The starting design is an antibody Fv modelled against loops on a kringle domain of plasminogen from Notamacropus eugenii.

Target: ECYEGKGENYRGTTSTTISGKKCQAWSSMTPHQHKKTPDNFPNADLIRNYCRNPDGDKSPWCYTMDPTVRWEFCNLEKC

Starting design: VH: QVQLVQSGAEVKKPGASVKVSCKASGYTFTSHGFHWVRQAPGQGLEWMGRIHLEIDYIKYAPRLQDRVTMTRDTSTSTVYMELSSLRSEDTAVYYCARELDGIMQYWGQGTTVTVSS VL: DVVMTQSPLSLPVTLGQPASISCKSSQSLQVDPDLNLLNWFQQRPGQSPRRLIYWANTRSSGVPDRFSGSGSGTDFTLKISRVEAEDVGVYYCMQTGDWTHTFGQGTRLEIK

Predicted starting complex, target first:
């Protein structure tokens, strides 16, 4: 629903970016190849395509299912 | 183990179309992308396009996008490439390839298409 | 389109000696600090291509450790530490930095 701080501990199920794009699953390499996988970040709860902040960014984000847009911040508000 | 078996060689006249099949066997992998790559005699590799079996996503090389169509039959784990309005420069070996980690890893044996007038 | 340029295009090498192939991209292929979407393929005479290296420096399963990849951004190198007879063939770099994948022209490696 909302996140605290930078959302590094956000564990909700939002899977939509601020522009309305569907998030890519963290274990998937399609459409975007990446190394932020559940195996590489076991403590970041990179489950399904949920918005997360595994790398200390400004707020929760995800890779997008739009092949022309690698990642975006998610459609979440700060608590 | 993944095996990709392609349909047999084709001889076509200019202006015709050709449809090449690529059947994946060993394991059913509906979450992977497939590519088509061709190689004209004595030439390098040319990427033609990519189709993903489960998501409705297809991307063609811009040079070929007006003439190439890629389709799939997920029930048989088969992908197809159809090239229309054939020209002599379309003579090539056509390869299918399946991704591992998002990058082509498993390759079919190749299908020779000869376009002669 | 991203243009991939390989050099040399022909590479005669003495058996047992090292070989080095350069690949340059018209655009940066770096999508993360540790991730470059540049791959290397080998095609032996009469065979389908074989993936050697992906993500610039990661060896595919079953590829001997005499093959290594390096570089970032626009400049990449494939090295073979000791060329063996089975290494004869054509080597291609390929970018996956956008969805319109592009191969280099190929480098023909031969034993002289």
């Amino acid at each position: 629903e909302c996140y605290e701080g930078k959302g590094e501990n956000y564990r909700g199920t939002t899977s939509t970016t601020i522009s309305g794009k569907k998030c890519q699953a963290w274990s998937s390499m399609t459409p975007h190849q990446h190394k932020k996988t559940p195996d590489n970040f076991p403590n970041a709860d990179l489950i399904r395509n949920y918005c997360r902040n595994p790398d200390g960014d400004k707020s929760p984000w995800c890779y997008t299912m739009d092949p022309t847009v690698r990642w975006e911040f998610c459609n979440l508000e700060k608590c | 183990q993944v095996q990709l078996v392609q349909s047999g060689a084709e001889v076509k006249k200019p202006g015709a179309s050709v449809k090449v099949s690529c059947k994946a066997s060993g394991y059913t992998f509906t979450s992977h992308g497939f590519h088509w790559v061709r190689q004209a005699p004595g030439q390098g590799l040319e990427w033609m396009g990519r189709i993903h079996l489960e998501i409705d996503y297809i991307k063609y090389a811009p040079r070929l996008q007006d003439r190439v169509t890629m389709t799939r039959d997920t029930s048989t784990s088969t992908v197809y490439m159809e090239l229309s309005s054939l020209r002599s420069e379309d003579t090539a070996v056509y390869y299918c390839a399946r991704e591992l980690d998002g990058i082509m890893q498993y390759w079919g044996q190749g299908t020779t298409v000869t376009v002669s007038s | 389109d991203v243009v991939m340029t390989q050099s040399p295009l022909s590479l005669p090498v003495t058996l047992g000696q090292p070989a080095s192939i350069s690949c340059k991209s018209s655009q940066s292929l770096q999508v993360d600090p540790d991730l470059n979407l540049l791959n290397w393929f080998q095609q032996r005479p009469g065979q389908s291509p074989r993936r050697l290296i992906y993500w610039a420096n990661t060896r595919s399963s079953g590829v001997p450790d005499r093959f290594s990849g390096s570089g970032s951004g626009t400049d990449f190198t494939l090295k073979i530490s000791r060329v063996e007879a089975e290494d004869v063939g054509v080597y291609y770099c390929m970018q996956t930095g956008d969805w319109t994948h592009t191969f280099g022209q190929g480098t023909r490696l031969e034993i002289k």

Numbering runs sequentially along each chain, and binder residues are marked VH or VL. VH R50, H52 and I55 gather around target T30, while VH Y57 rests on target P67. VL loops meet target Q33, H34, K35 and R70, among others.

Every structure and every effect on binding here comes from computation, not experiment. Each candidate is made from, and compared with, the best design so far, called the parent.

Candidate 1. VL D32, in CDR-L1, forms a salt bridge with target R70. What does VL D32N do?

Result: A large predicted loss. The model finds no reliable placement for the binder. Asparagine keeps roughly the shape of aspartate, so the missing negative charge is the likely cause.

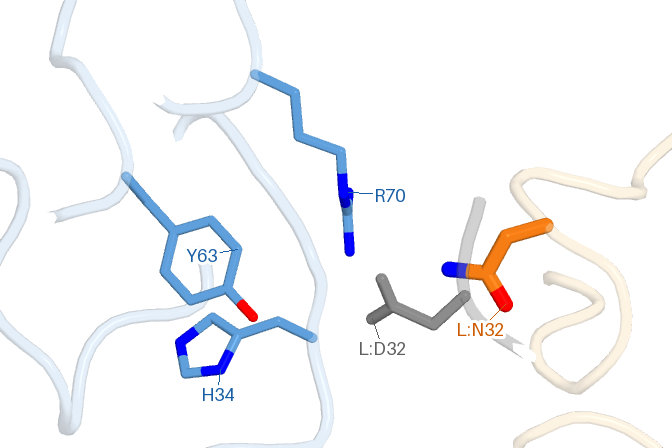
VL D32N near target H34, Y63 and R70, with the old side chain gray, the new one orange and target residues blue. Each close-up shows one of several predicted models, with close polar atoms joined by dashes; the text follows the consensus of the predictions, so the two can differ.

Candidate 2. VL L37 lies against target Q33, while VL W99, in CDR-L3, has no regular partner. How does VL L37N/W99N fare?

Result: It scores below the parent. VL N99 hydrogen-bonds to the backbone of target P67, but VL N37 only grazes target Q33. The new bond may not repay the lost packing.

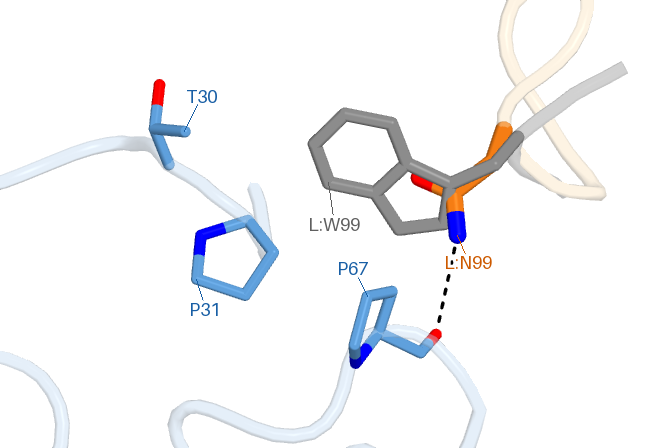
VL W99N with target T30, P31 and P67.

Candidate 3. VH L100, in CDR-H3, makes no lasting contact with the target. Does VH L100N matter?

Result: Predicted affinity is lower. The asparagine also stays clear of the target, yet other contacts rearrange: VH Y57 moves from target P67 to T30, and VH I103 leaves target Q33. The leucine may support the loop's shape.

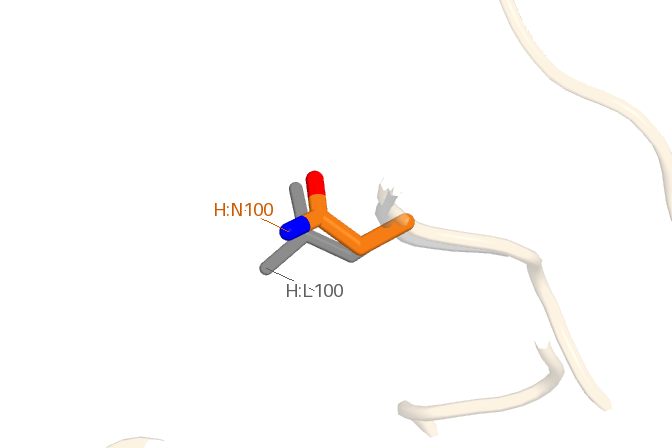
VH L100N, with the old binder laid onto the new pose.

Candidate 4. VL V31 leans on target R70, and VL W99 still lacks a partner. What follows from VL V31E/W99N?

Result: The pair is computed to be unfavorable. VL E31 makes a salt bridge with target R70, and VL N99 brushes target P67 and T68. These contacts do not explain the loss.

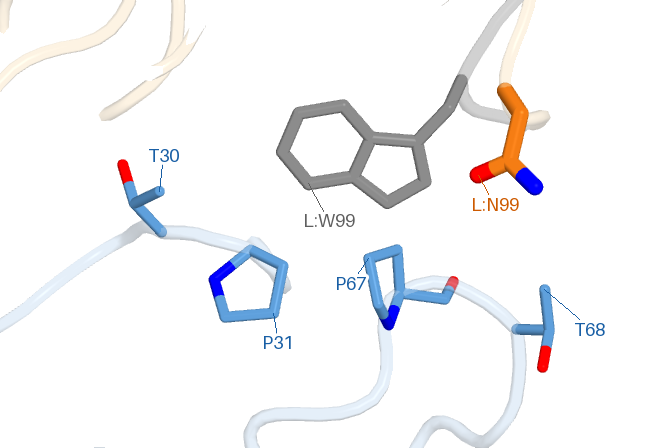
VL W99N beside target T30, P31, P67 and T68.

Candidate 5. VH Y57, in CDR-H2, rests on target P67, and VH D101, in CDR-H3, skims target M29 and Q33. What about VH Y57F/D101E?

Result: A predicted gain, making this the parent. VH F57 covers target T30, P31 and P67, while VH E101 remains peripheral. A ring without its hydroxyl may suit this proline-rich patch, though neither replacement is tested alone.

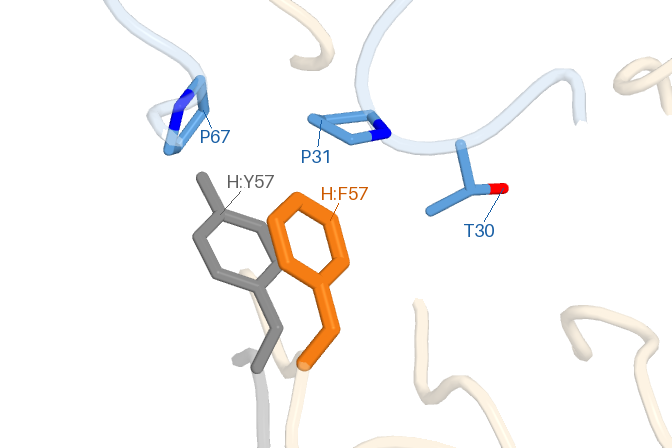
VH Y57F with target T30, P31 and P67.

Candidate 6. Neither VH I58, in CDR-H2, nor VL H101, in CDR-L3, consistently reaches the target. What comes of VH I58L with VL H101Q?

Result: Predicted affinity is about the same, and the parent stays. Both new side chains remain off the interface, which probably explains the tolerance despite small contact shifts elsewhere.

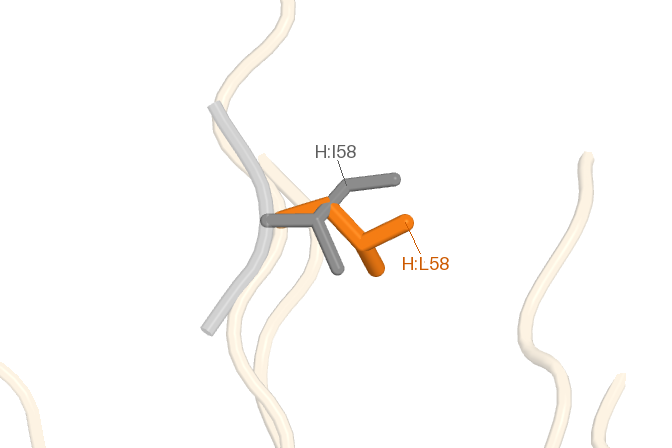
VH I58L, with no target residue near enough to draw.

Candidate 7. VL S60, in CDR-L2, has no target partner, while VL T96, in CDR-L3, hydrogen-bonds to target Q33. How does VL S60T/T96S compare?

Result: It scores about level with the parent and is not kept. VL T60 stays out of contact, and VL S96 adds a backbone hydrogen bond to target Q33. Packing lost at VH I103 and VL L35 may offset the new contacts.

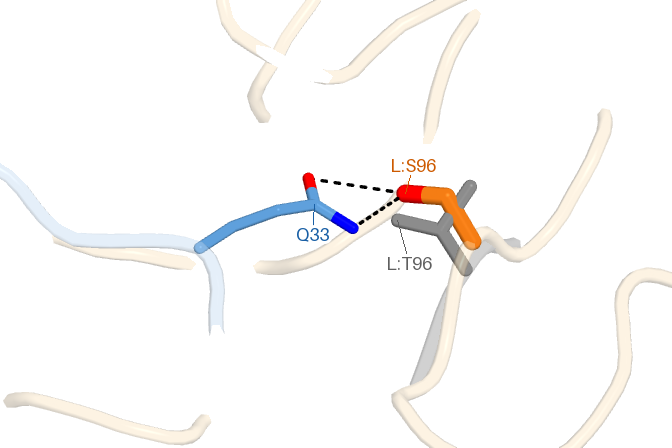
VL T96S with target Q33.

Candidate 8. In this parent, VL W99 lies on target P67, and VL T96 still bonds to target Q33. What does VL T96S/W99E do?

Result: It is predicted to stabilize the complex, and both replacements carry forward. VL S96 again adds the backbone bond to target Q33, and VL E99 stays on target P67, though VH R50 loses its bond to target T30. The smaller side chains may help CDR-L3 settle, but their shares cannot be separated here.

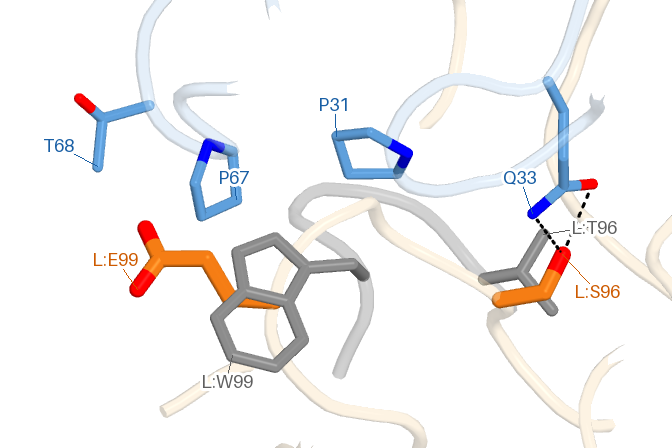
VL T96S/W99E with target P31, Q33, P67 and T68.

Candidate 9. VH E99, in CDR-H3, just reaches target T30, and VL D32 pairs with target R70. What happens with VH E99H and VL D32Q?

Result: Predicted affinity is far lower. No dependable pose emerges. Removing the charge at VL 32 is again a plausible cause, although the histidine may contribute.

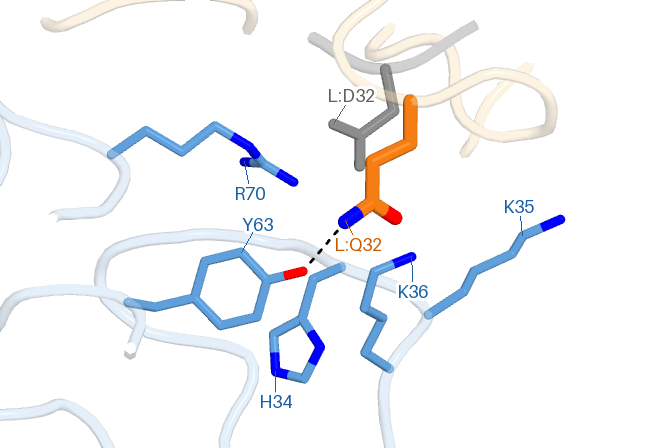
VL D32Q with target H34, K35, K36, Y63 and R70.

Candidate 10. VL D98 sits against target P31, H32 and P67 and hydrogen-bonds to that histidine, while VL E99 touches target P67. How does VL D98G/E99W fare?

Result: A predicted loss. VL W99 meets target P67 and T68, but VL G98 loses hold of the target. Glycine probably leaves a gap and loosens the loop.

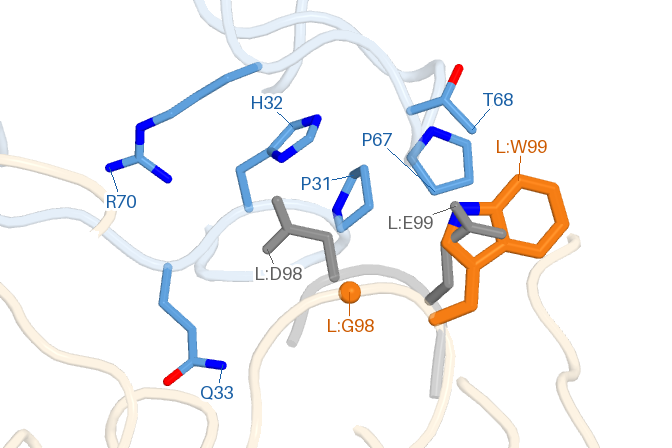
VL D98G/E99W with target P31, H32, Q33, P67, T68 and R70.

Candidate 11. VL V31 rests against target R70. What does VL V31E do alone?

Result: It scores below the parent. The glutamate forms a salt bridge with target R70, but VL L35 comes off target H34. Stripping water from another acid beside VL D32 may cost more than the bridge returns.

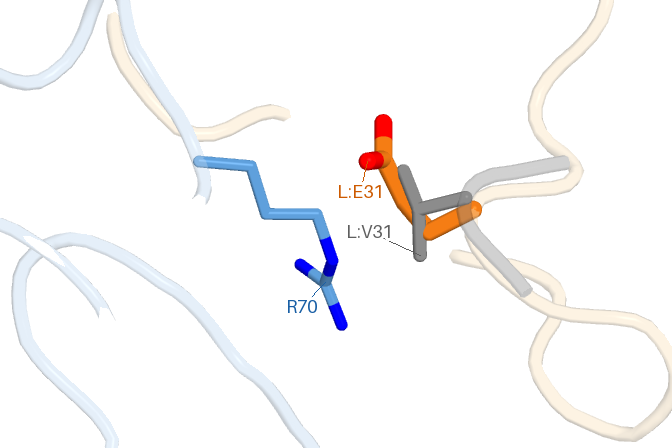
VL V31E with target R70.

Candidate 12. VH H52, in CDR-H2, contacts target T30, and VL S96 bonds to target Q33. What is the effect of VH H52Y with VL S96T?

Result: The combination is predicted to destabilize the complex. VH Y52 still meets target T30, but VH F57 leaves target T30 and P31, and VL T96 lacks the backbone bond to target Q33. Either crowding by tyrosine or the lost bond could be responsible.

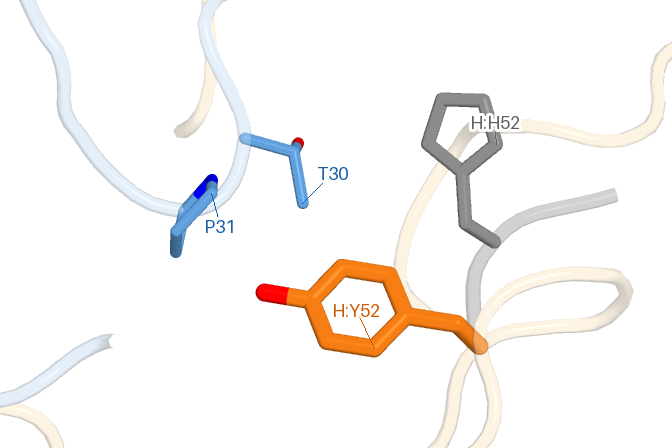
VH H52Y with target T30 and P31.

Candidate 13. VL D98 lies among target P31, H32 and P67, bonding to the histidine. What about VL D98S?

Result: Predicted affinity is higher, and this becomes the parent. Serine keeps the same neighbors but hydrogen-bonds to the backbone of target P67 instead. A small, neutral hydroxyl is probably easier to bury between prolines than a carboxylate.

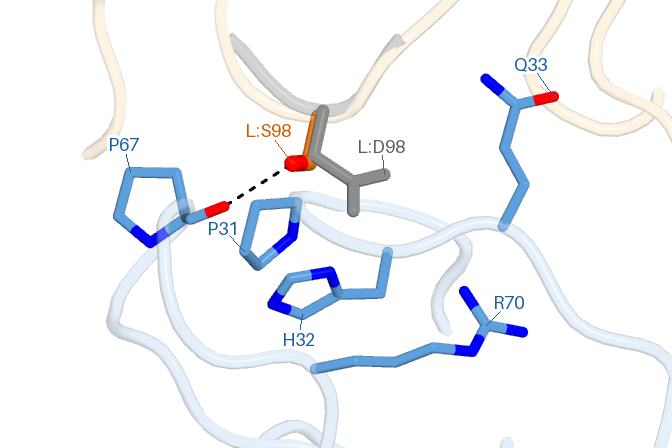
VL D98S with target P31, H32, Q33, P67 and R70.

Candidate 14. In CDR-L1, VL V31 touches target R70 and VL L35 touches target H34. How does VL V31Y/L35Y compare?

Result: It is computed to be strongly unfavorable. The binder has no trustworthy pose from which to read contacts. One or both rings may be too bulky for this edge of the site.

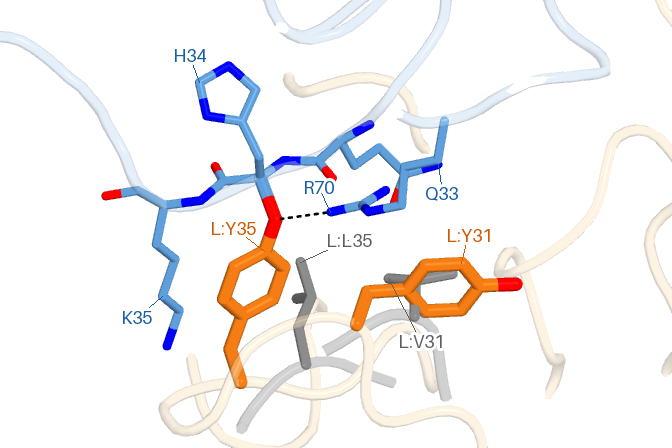
VL V31Y/L35Y with target Q33, H34, K35 and R70.

Candidate 15. VL S96 bonds to target Q33, and VL S98 nestles among target P31, H32 and P67. What does restoring the starting residues, VL S96T/S98D, do?

Result: It scores far below the parent. VL T96 loses the backbone bond, and VL D98 has no stable contact. Aspartate does reach this patch when VL 96 is serine, so the two positions seem coupled.

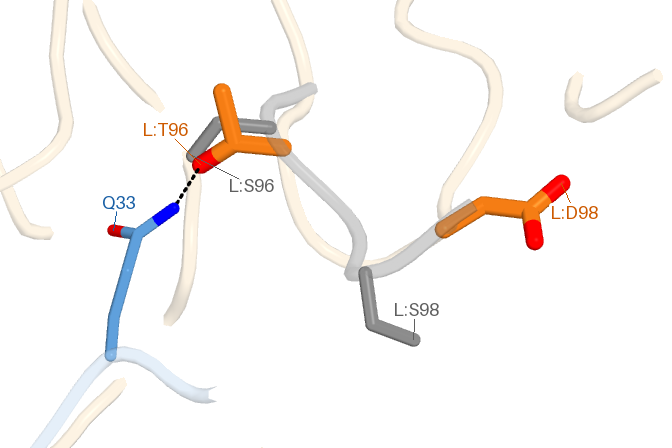
VL S96T/S98D with target Q33, the old binder laid onto the new pose.

Candidate 16. VH K59, in CDR-H2, and VL E99 both touch target P67. What comes of VH K59W with VL E99A?

Result: A predicted loss. Both new residues meet target P67, and the tryptophan also reaches target T68. However, VL S98 slips off target P31 and H32, and VH I55 off target T30, perhaps because the large ring displaces the loops.

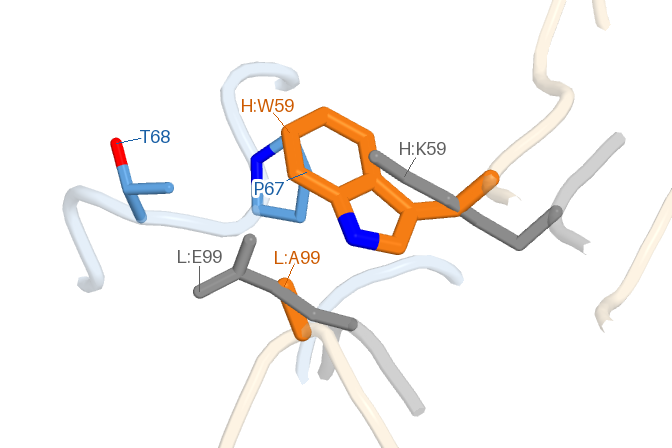
VH K59W and VL E99A with target P67 and T68.

Candidate 17. VH F57 covers target T30, P31 and P67, and VL S98 bonds to the backbone of target P67. How does VH F57H with VL S98Q fare?

Result: Predicted affinity is much lower. VH H57 keeps the same partners, but VL Q98 disengages. Glutamine may be too long for the serine's niche, and the more polar ring may add to the cost.

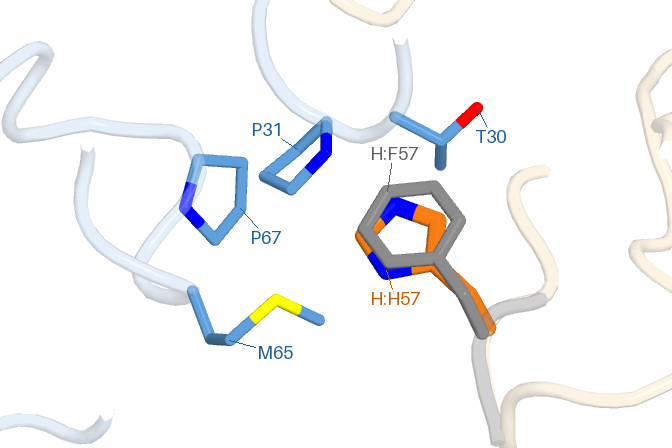
VH F57H with target T30, P31, M65 and P67.

Candidate 18. VH F57 spans target T30, P31 and P67, with VH K59 also on target P67. What does VH F57M/K59M change?

Result: The pair is computed to be roughly neutral, so the parent remains. VH M57 retains only target P31, and VH M59 grazes target P67. New packing elsewhere, including VH I55 on target M65 and VL W55 on target M29, may compensate.

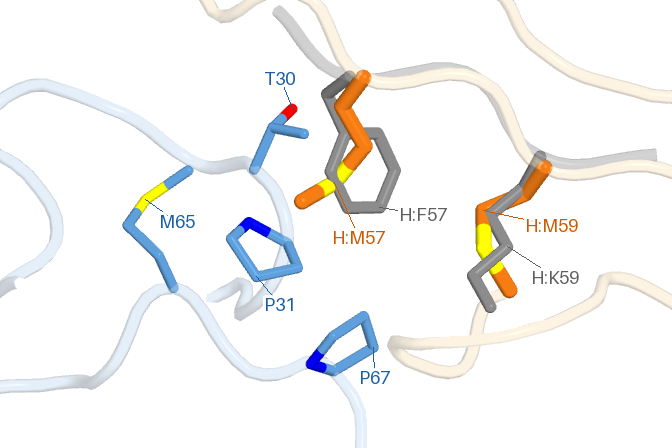
VH F57M/K59M with target T30, P31, M65 and P67.

Candidate 19. VL S96 holds target Q33 through backbone and side-chain hydrogen bonds. What does VL S96T do alone?

Result: A large predicted loss. The backbone bond disappears, VL W55 stops bonding to target Q33, and VH F57 and K59 leave target P67. Despite new CDR-H3 contacts with target Q33, threonine's extra methyl group appears to disturb how the whole binder sits.

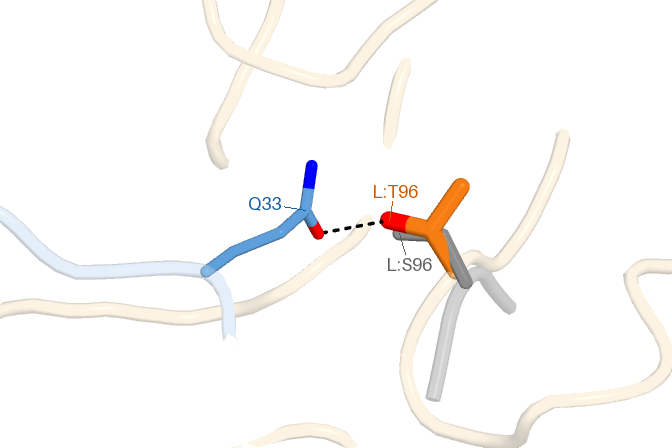
VL S96T with target Q33.

The best design is candidate 13, which carries VH Y57F/D101E and VL T96S/D98S/W99E. Its predicted affinity is far higher than that of the starting design, and its interface is modelled with confidence.

Final design: VH: QVQLVQSGAEVKKPGASVKVSCKASGYTFTSHGFHWVRQAPGQGLEWMGRIHLEIDFIKYAPRLQDRVTMTRDTSTSTVYMELSSLRSEDTAVYYCARELEGIMQYWGQGTTVTVSS VL: DVVMTQSPLSLPVTLGQPASISCKSSQSLQVDPDLNLLNWFQQRPGQSPRRLIYWANTRSSGVPDRFSGSGSGTDFTLKISRVEAEDVGVYYCMQSGSETHTFGQGTRLEIK

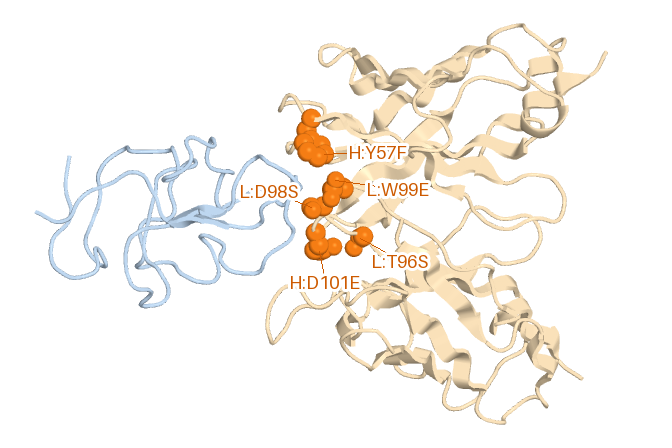
The whole final complex, with the target pale blue, the binder pale orange and side chains that differ from the start as orange spheres.

The predictions favor small, neutral hydroxyl side chains in CDR-L3. Serine at VL 96 holds target Q33, alongside VL L37 and W55, and serine at VL 98 fits among target P31, H32 and P67. In CDR-L1, they favor aspartate at VL 32 opposite target R70, with a compact nonpolar valine at VL 31. A single replacement supports each of these preferences.

Evidence from paired replacements is less certain. It points to a nonpolar side chain such as phenylalanine at VH 57 over target T30, P31 and P67, glutamate at VL 99 beside target P67, and leucine at VL 35 on target H34.

The predictions argue against neutralizing VL 32, adding an acid at VL 31, or placing threonine at VL 96 or aspartate at VL 98. Glycine or glutamine at VL 98, and larger aromatic residues at VL 31, VL 35, VH 52 or VH 59, appear only in pairs computed to be unfavorable. On this target, a new salt bridge or hydrogen bond is no guarantee of a predicted gain, especially when nearby packing is lost.